The antibody Fv covers a largely helical patch on a bacterial AAA domain-containing protein. Glutamates run across this surface, mixed with a histidine, an arginine and small hydrophobic side chains, with loops along the rim.

Target: MFKRQLKMDLPKHQSAFLWGARQTGKSSFLKSNYPKSIYYDLLDTHELARLSKAPYLLREEILAAPKEQIKKPIIIDEIQKIPELLNEIHWLIENSPAHFILCGSSARKLKTQSTNILGGRAWPFYFSL

Starting Fv: VH: QVQLQQSGADLVRPGASVKLSCTASGFEYDGDAIHWVKQRPEQGLEWIGRIELETGETKYAPKFQDKATLTADTSSNTAYLQLSSLTSEDTAVYYCGRSFYFNSWGQGTTLTVSS VL: DIVMTQSQKLMSTSVGDRVSITCKASQIISRRVAWYQQKPGQSPKPLIYLTSFRFTGVPDRFTGSGSGTDFTLTINNVQSDDLADYFCLQLYTEPATFGAGTKLELK

Residues are numbered sequentially along each chain. All structures and binding changes here come from computation, not experiment. Each round is compared with the baseline, the best design so far.

## Round 1: light 32 and 56

Light R32Y with light T56M is predicted to impair binding severely. Light Arg32, in CDR-L1, forms salt bridges with target Glu47 and Glu61, a charge pairing tyrosine cannot supply. Light Thr56 only grazes target Pro66, so the lost charge is the likelier cause, though the variant has no reliable pose to inspect.

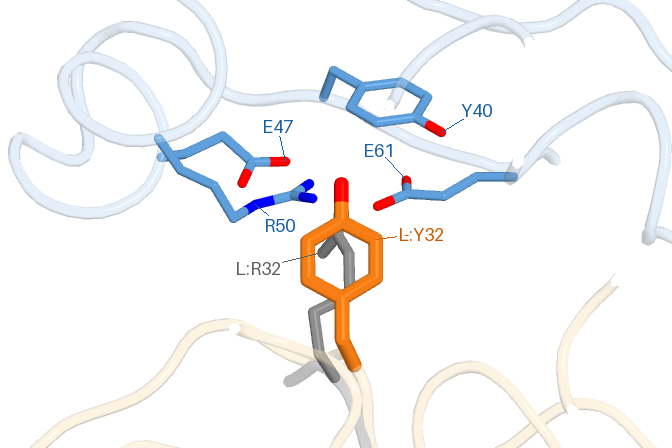
Light R32Y laid onto the baseline pose near target Glu47, Arg50 and Glu61, with the old side chain gray, the new one orange and target residues blue. Here and below, any dashes link polar atoms that lie close in one sampled model; some don't hold up in repeat predictions, and the text doesn't count them.

## Round 2: heavy 99 and light 30

With heavy S99A and light S30N, the modelled interaction gets much weaker. Heavy Ser99 skims target Ala64, while light Ser30 hydrogen-bonds to the backbone of target Glu47. The longer asparagine may not reproduce that geometry, but the placement is too uncertain to tell.

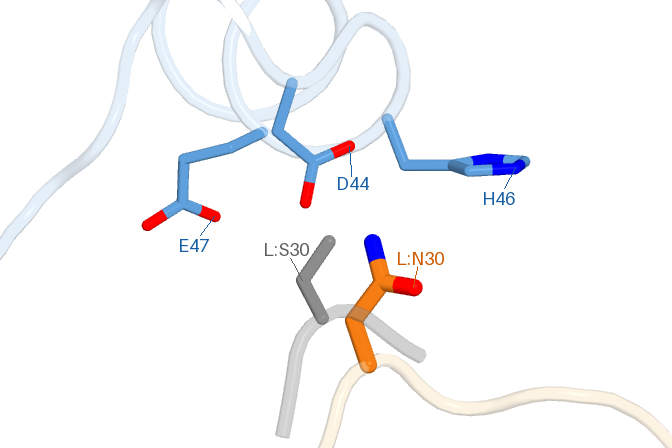
Light S30N beside target Asp44, His46 and Glu47.

## Round 3: heavy 101, light 32, 53 and 56

Heavy Y101T and light R32L, F53L and T56S are together predicted to diminish binding sharply. Besides the charge at light 32, they remove the heavy Tyr101 ring from target Glu61 and Ala64, and the light Phe53 ring from target Ser37, Ile38 and Gln69. Any of these losses could explain why no clear pose emerges.

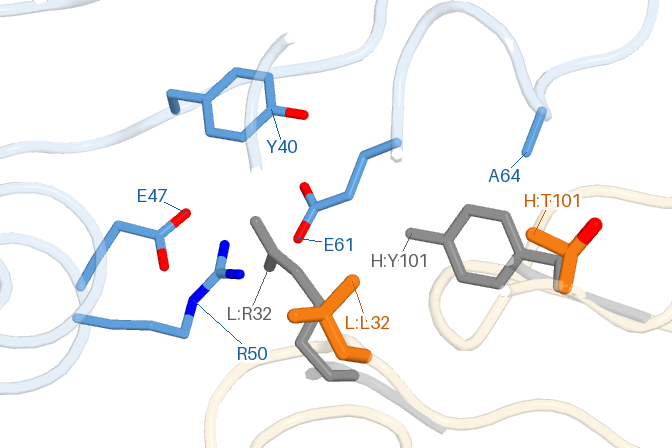
Light R32L and heavy Y101T on the baseline pose, with target Glu47, Glu61 and Ala64.

## Round 4: heavy 50, light 30, 32 and 53

Combining heavy R50Y with light S30T, R32W and F53L makes the modelled interaction far weaker. Heavy Arg50 pairs with target Glu60, so the swaps strip positive partners from the acidic patch on both chains. That plausibly outweighs any packing the new rings might offer, although their positions remain unresolved.

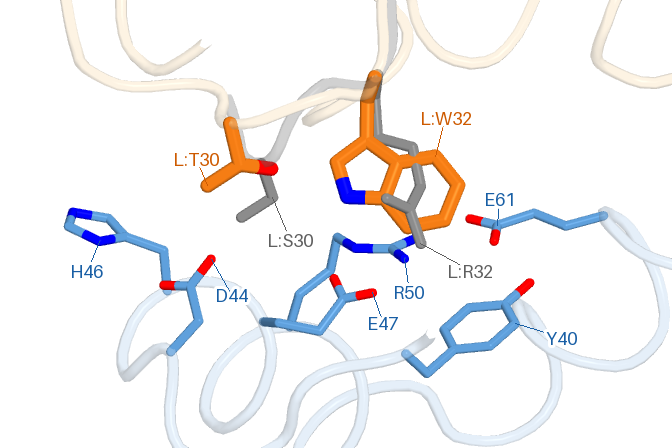
Light R32W and S30T on the baseline pose, near target Asp44, Glu47 and Glu61.

## Round 5: heavy 30, 52 and 100, light 49

Heavy D30Q, E52F and F100Y with light Y49Q leave predicted binding about the same. Heavy Phe52 replaces a like-charge approach to target Glu60 with packing against it and target Tyr56. Heavy Tyr100 adds contact with target Leu57, light Gln49 still meets target Pro66, and heavy 30 stays marginal.

The pose shifts, however, costing light Ser30 its hydrogen bond and light Arg32 its packing. Gains and losses may cancel, and the starting design remains the baseline.

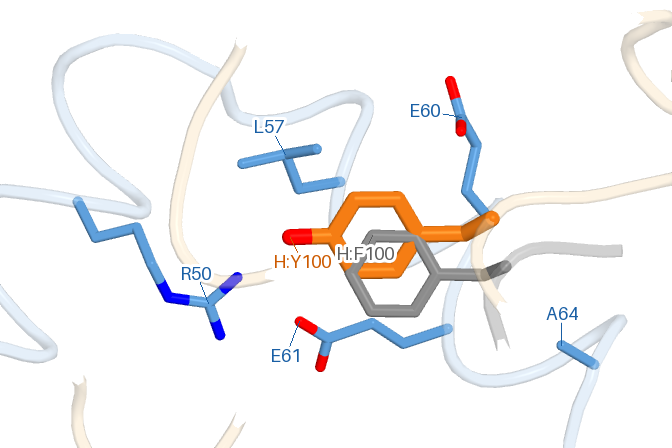
Heavy F100Y with target Leu57, Glu60 and Glu61.

## Round 6: light 50 and 92

Light L50P plus light Y92S is predicted to impair binding heavily. Light Leu50 rests on target Ile38, and light Tyr92 lies against target His46 and Arg50, hydrogen-bonding to the histidine's backbone. Proline may distort CDR-L2, and serine is probably too small to replace a ring. The model finds no convincing arrangement.

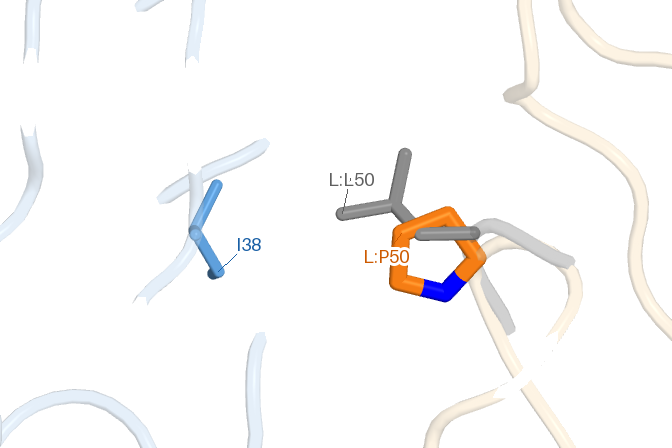
Light L50P on the baseline pose beside target Ile38.

## Round 7: heavy 100 and light 92

Heavy F100Y with light Y92F is predicted to boost binding. In CDR-H3, heavy Tyr100 keeps the packing on target Glu60 and Glu61 and adds hydrogen bonds to target Arg50 and Glu61. Light Phe92 loses the bond to target His46 but keeps its packing and gains a backbone hydrogen bond to target Arg50. Elsewhere, heavy Glu28 forms a salt bridge with target Lys67.

A hydroxyl seems more useful at heavy 100 than at light 92, though neither swap is tested alone. Both enter the baseline.

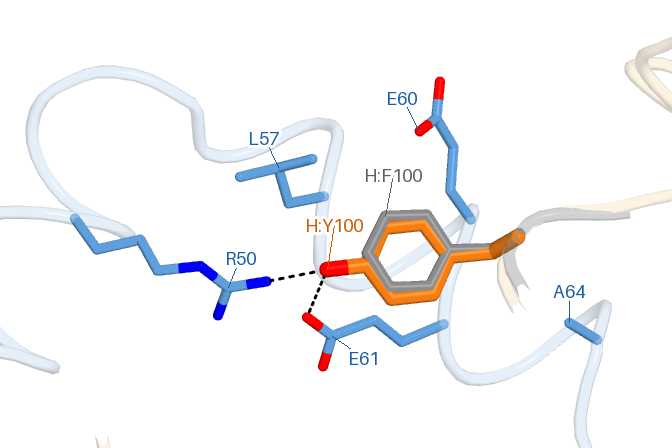
Heavy F100Y among target Arg50, Glu60 and Glu61.

## Round 8: heavy 99 and light 31

After heavy S99N and light R31K, the modelled interaction is essentially unchanged. Heavy Asn99 sits against target Ala64 as serine does, and light 31 makes no lasting contact with either side chain. Heavy Lys59 gains packing on target Tyr56, while light Phe92 loses its backbone bond. Neither swap is kept.

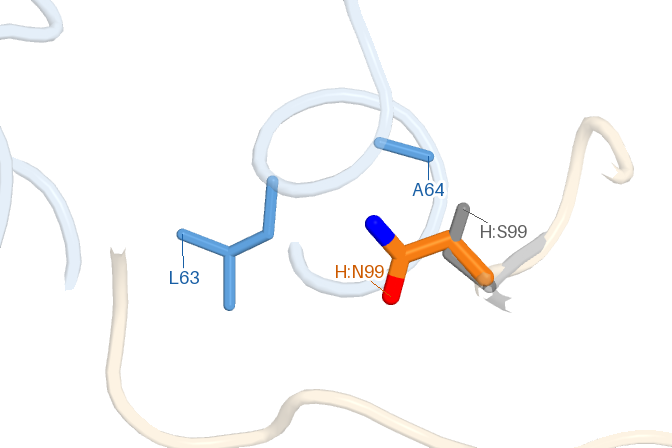
Heavy S99N next to target Leu63 and Ala64.

## Round 9: light 32 and 92

Light R32N and F92L are predicted to diminish binding greatly. Asparagine is polar but neutral, so it cannot replace the salt bridges to target Glu47 and Glu61. Leucine lacks the flat face that phenylalanine presents to target His46 and Arg50. Either could matter, as the variant has no dependable pose.

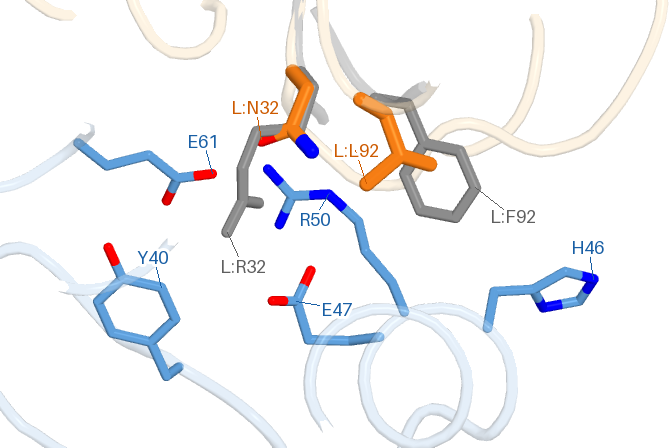
Light R32N and F92L on the baseline pose, with target His46, Glu47, Arg50 and Glu61.

## Round 10: heavy 29, 30, 54 and 101

With heavy Y29S, D30A, E54K and Y101F, the modelled interaction gets stronger. Heavy Phe101 keeps a ring on target Glu61 and Ala64, heavy 29 gives up its packing on target Leu63, heavy 30 stays peripheral, and heavy 54 has no steady partner.

These contacts do not explain the gain. The Fv does become less negative, which may suit an acidic patch. The whole set joins the baseline.

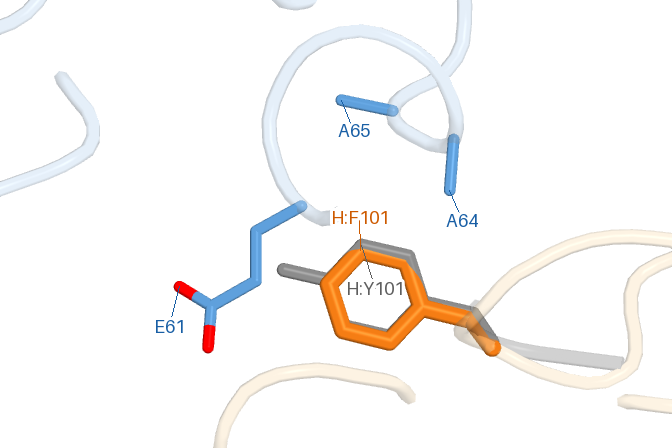
Heavy Y101F against target Glu61, Ala64 and Ala65.

## Round 11: heavy 99 and light 32

Heavy S99A paired with light R32W is predicted to impair binding badly. Tryptophan puts neutral bulk where arginine bridges target Glu47 and Glu61, and no trustworthy pose results. Heavy Ser99 only brushes target Ala64, but S99A also features in round 2, so it may share the blame.

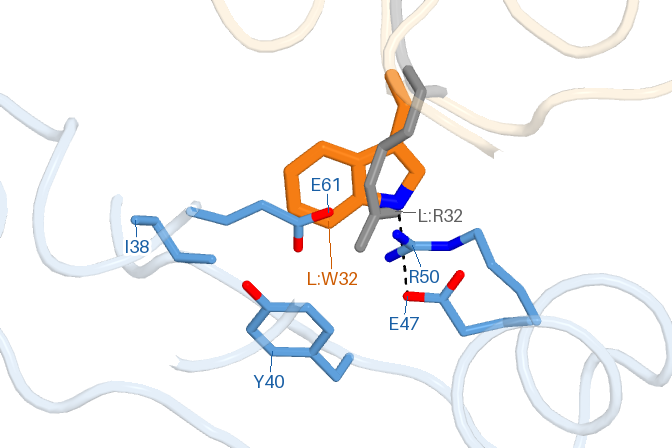
Light R32W near target Tyr40, Glu47 and Glu61.

## Round 12: light 30 and 32

Under light S30R and R32D, the modelled interaction gets far weaker. Aspartate would be expected to repel target Glu47 and Glu61. Light Ser30, now hydrogen-bonded to target Asp44, gives way to a long arginine. Although the pose is uncertain, a positive charge nearby apparently cannot substitute for one at light 32.

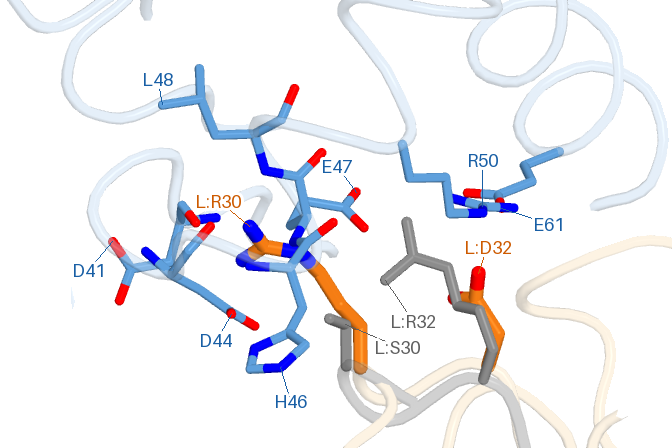
Light R32D and S30R on the baseline pose, near target Asp44, Glu47 and Glu61.

## Round 13: light 32 and 96

Light R32K with light A96L is predicted to improve binding. Light Lys32 preserves the salt bridges to target Glu47 and Glu61 and adds packing on Glu61, while still lying near the like charge of target Arg50. Light Leu96, like the alanine, makes no steady target contact, so any contribution is probably indirect.

Light Tyr49 gains a hydrogen bond to target Gln69, and heavy Tyr100 loses its bond to target Arg50. The credit cannot be divided, and both swaps carry forward.

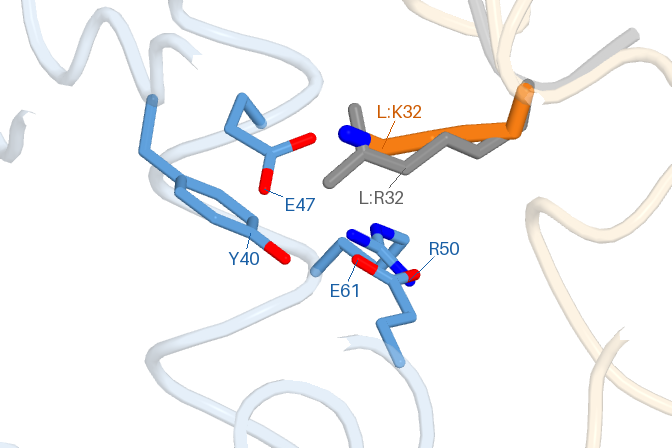
Light R32K with target Glu47, Arg50 and Glu61.

## Round 14: heavy 100 and light 92

Heavy Y100A and light F92H are predicted to diminish binding steeply. Alanine removes the ring covering target Leu57, Glu60 and Glu61, and histidine offers target His46 and Arg50 a smaller, more polar surface. Lost packing is a reasonable guess, since the complex cannot be placed with confidence.

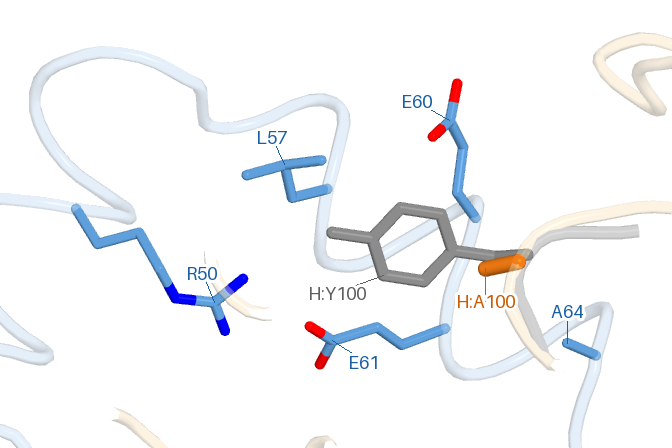
Heavy Y100A on the baseline pose beside target Leu57, Glu60 and Glu61.

## Round 15: light 53 and 92

With light F53K and F92H, the modelled interaction gets much weaker. Light 53 leaves target Ile38 and Gln69, light 92 leaves target His46 and Arg50, and neither finds a steady new partner. Light Ser30 also loses its bond to target Asp44, suggesting that the hydrophobic rings help seat the light chain.

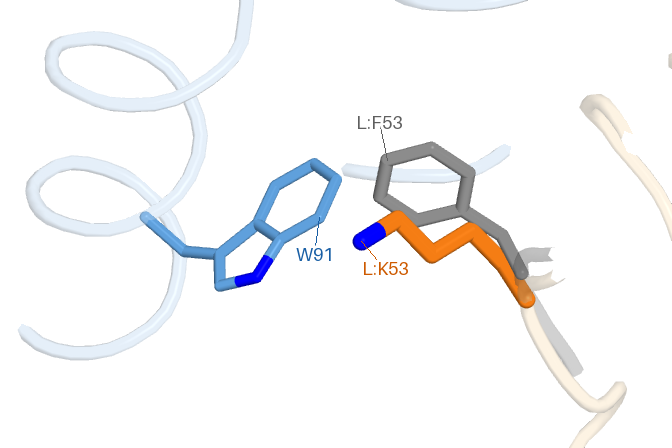
Light F53K with target Trp91, the baseline Fv laid onto the new pose.

## The resulting design

The best design comes from round 13 and is predicted to bind far better than the start, with a confidently modelled interface. It carries heavy Y29S, D30A, E54K, F100Y and Y101F, and light R32K, Y92F and A96L.

Final Fv: VH: QVQLQQSGADLVRPGASVKLSCTASGFESAGDAIHWVKQRPEQGLEWIGRIELKTGETKYAPKFQDKATLTADTSSNTAYLQLSSLTSEDTAVYYCGRSYFFNSWGQGTTLTVSS VL: DIVMTQSQKLMSTSVGDRVSITCKASQIISRKVAWYQQKPGQSPKPLIYLTSFRFTGVPDRFTGSGSGTDFTLTINNVQSDDLADYFCLQLFTEPLTFGAGTKLELK

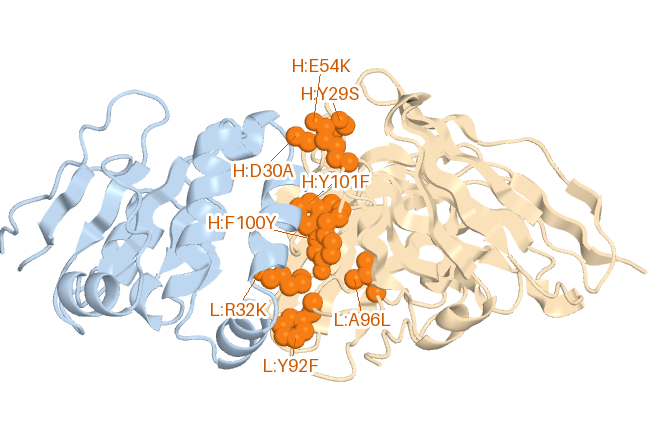
The final complex, with the target pale blue, the Fv pale orange and side chains that differ from the start as orange spheres.

The predictions favor long, positive side chains facing the target's glutamates: lysine or arginine at light 32 for Glu47 and Glu61, and arginine at heavy 50 for Glu60. They favor rings around those charges, with heavy Tyr100 and Phe101 on the helix from target Leu57 to Ala64, light Phe92 on target His46 and Arg50, and light Phe53 beside light Leu50 on target Ile38. A small, polar light Ser30 suits target Asp44.

Because swaps always come in groups, each preference is an inference. The clearest patterns to avoid are a neutral or acidic residue at light 32 and smaller or more polar replacements for the ring at light 92.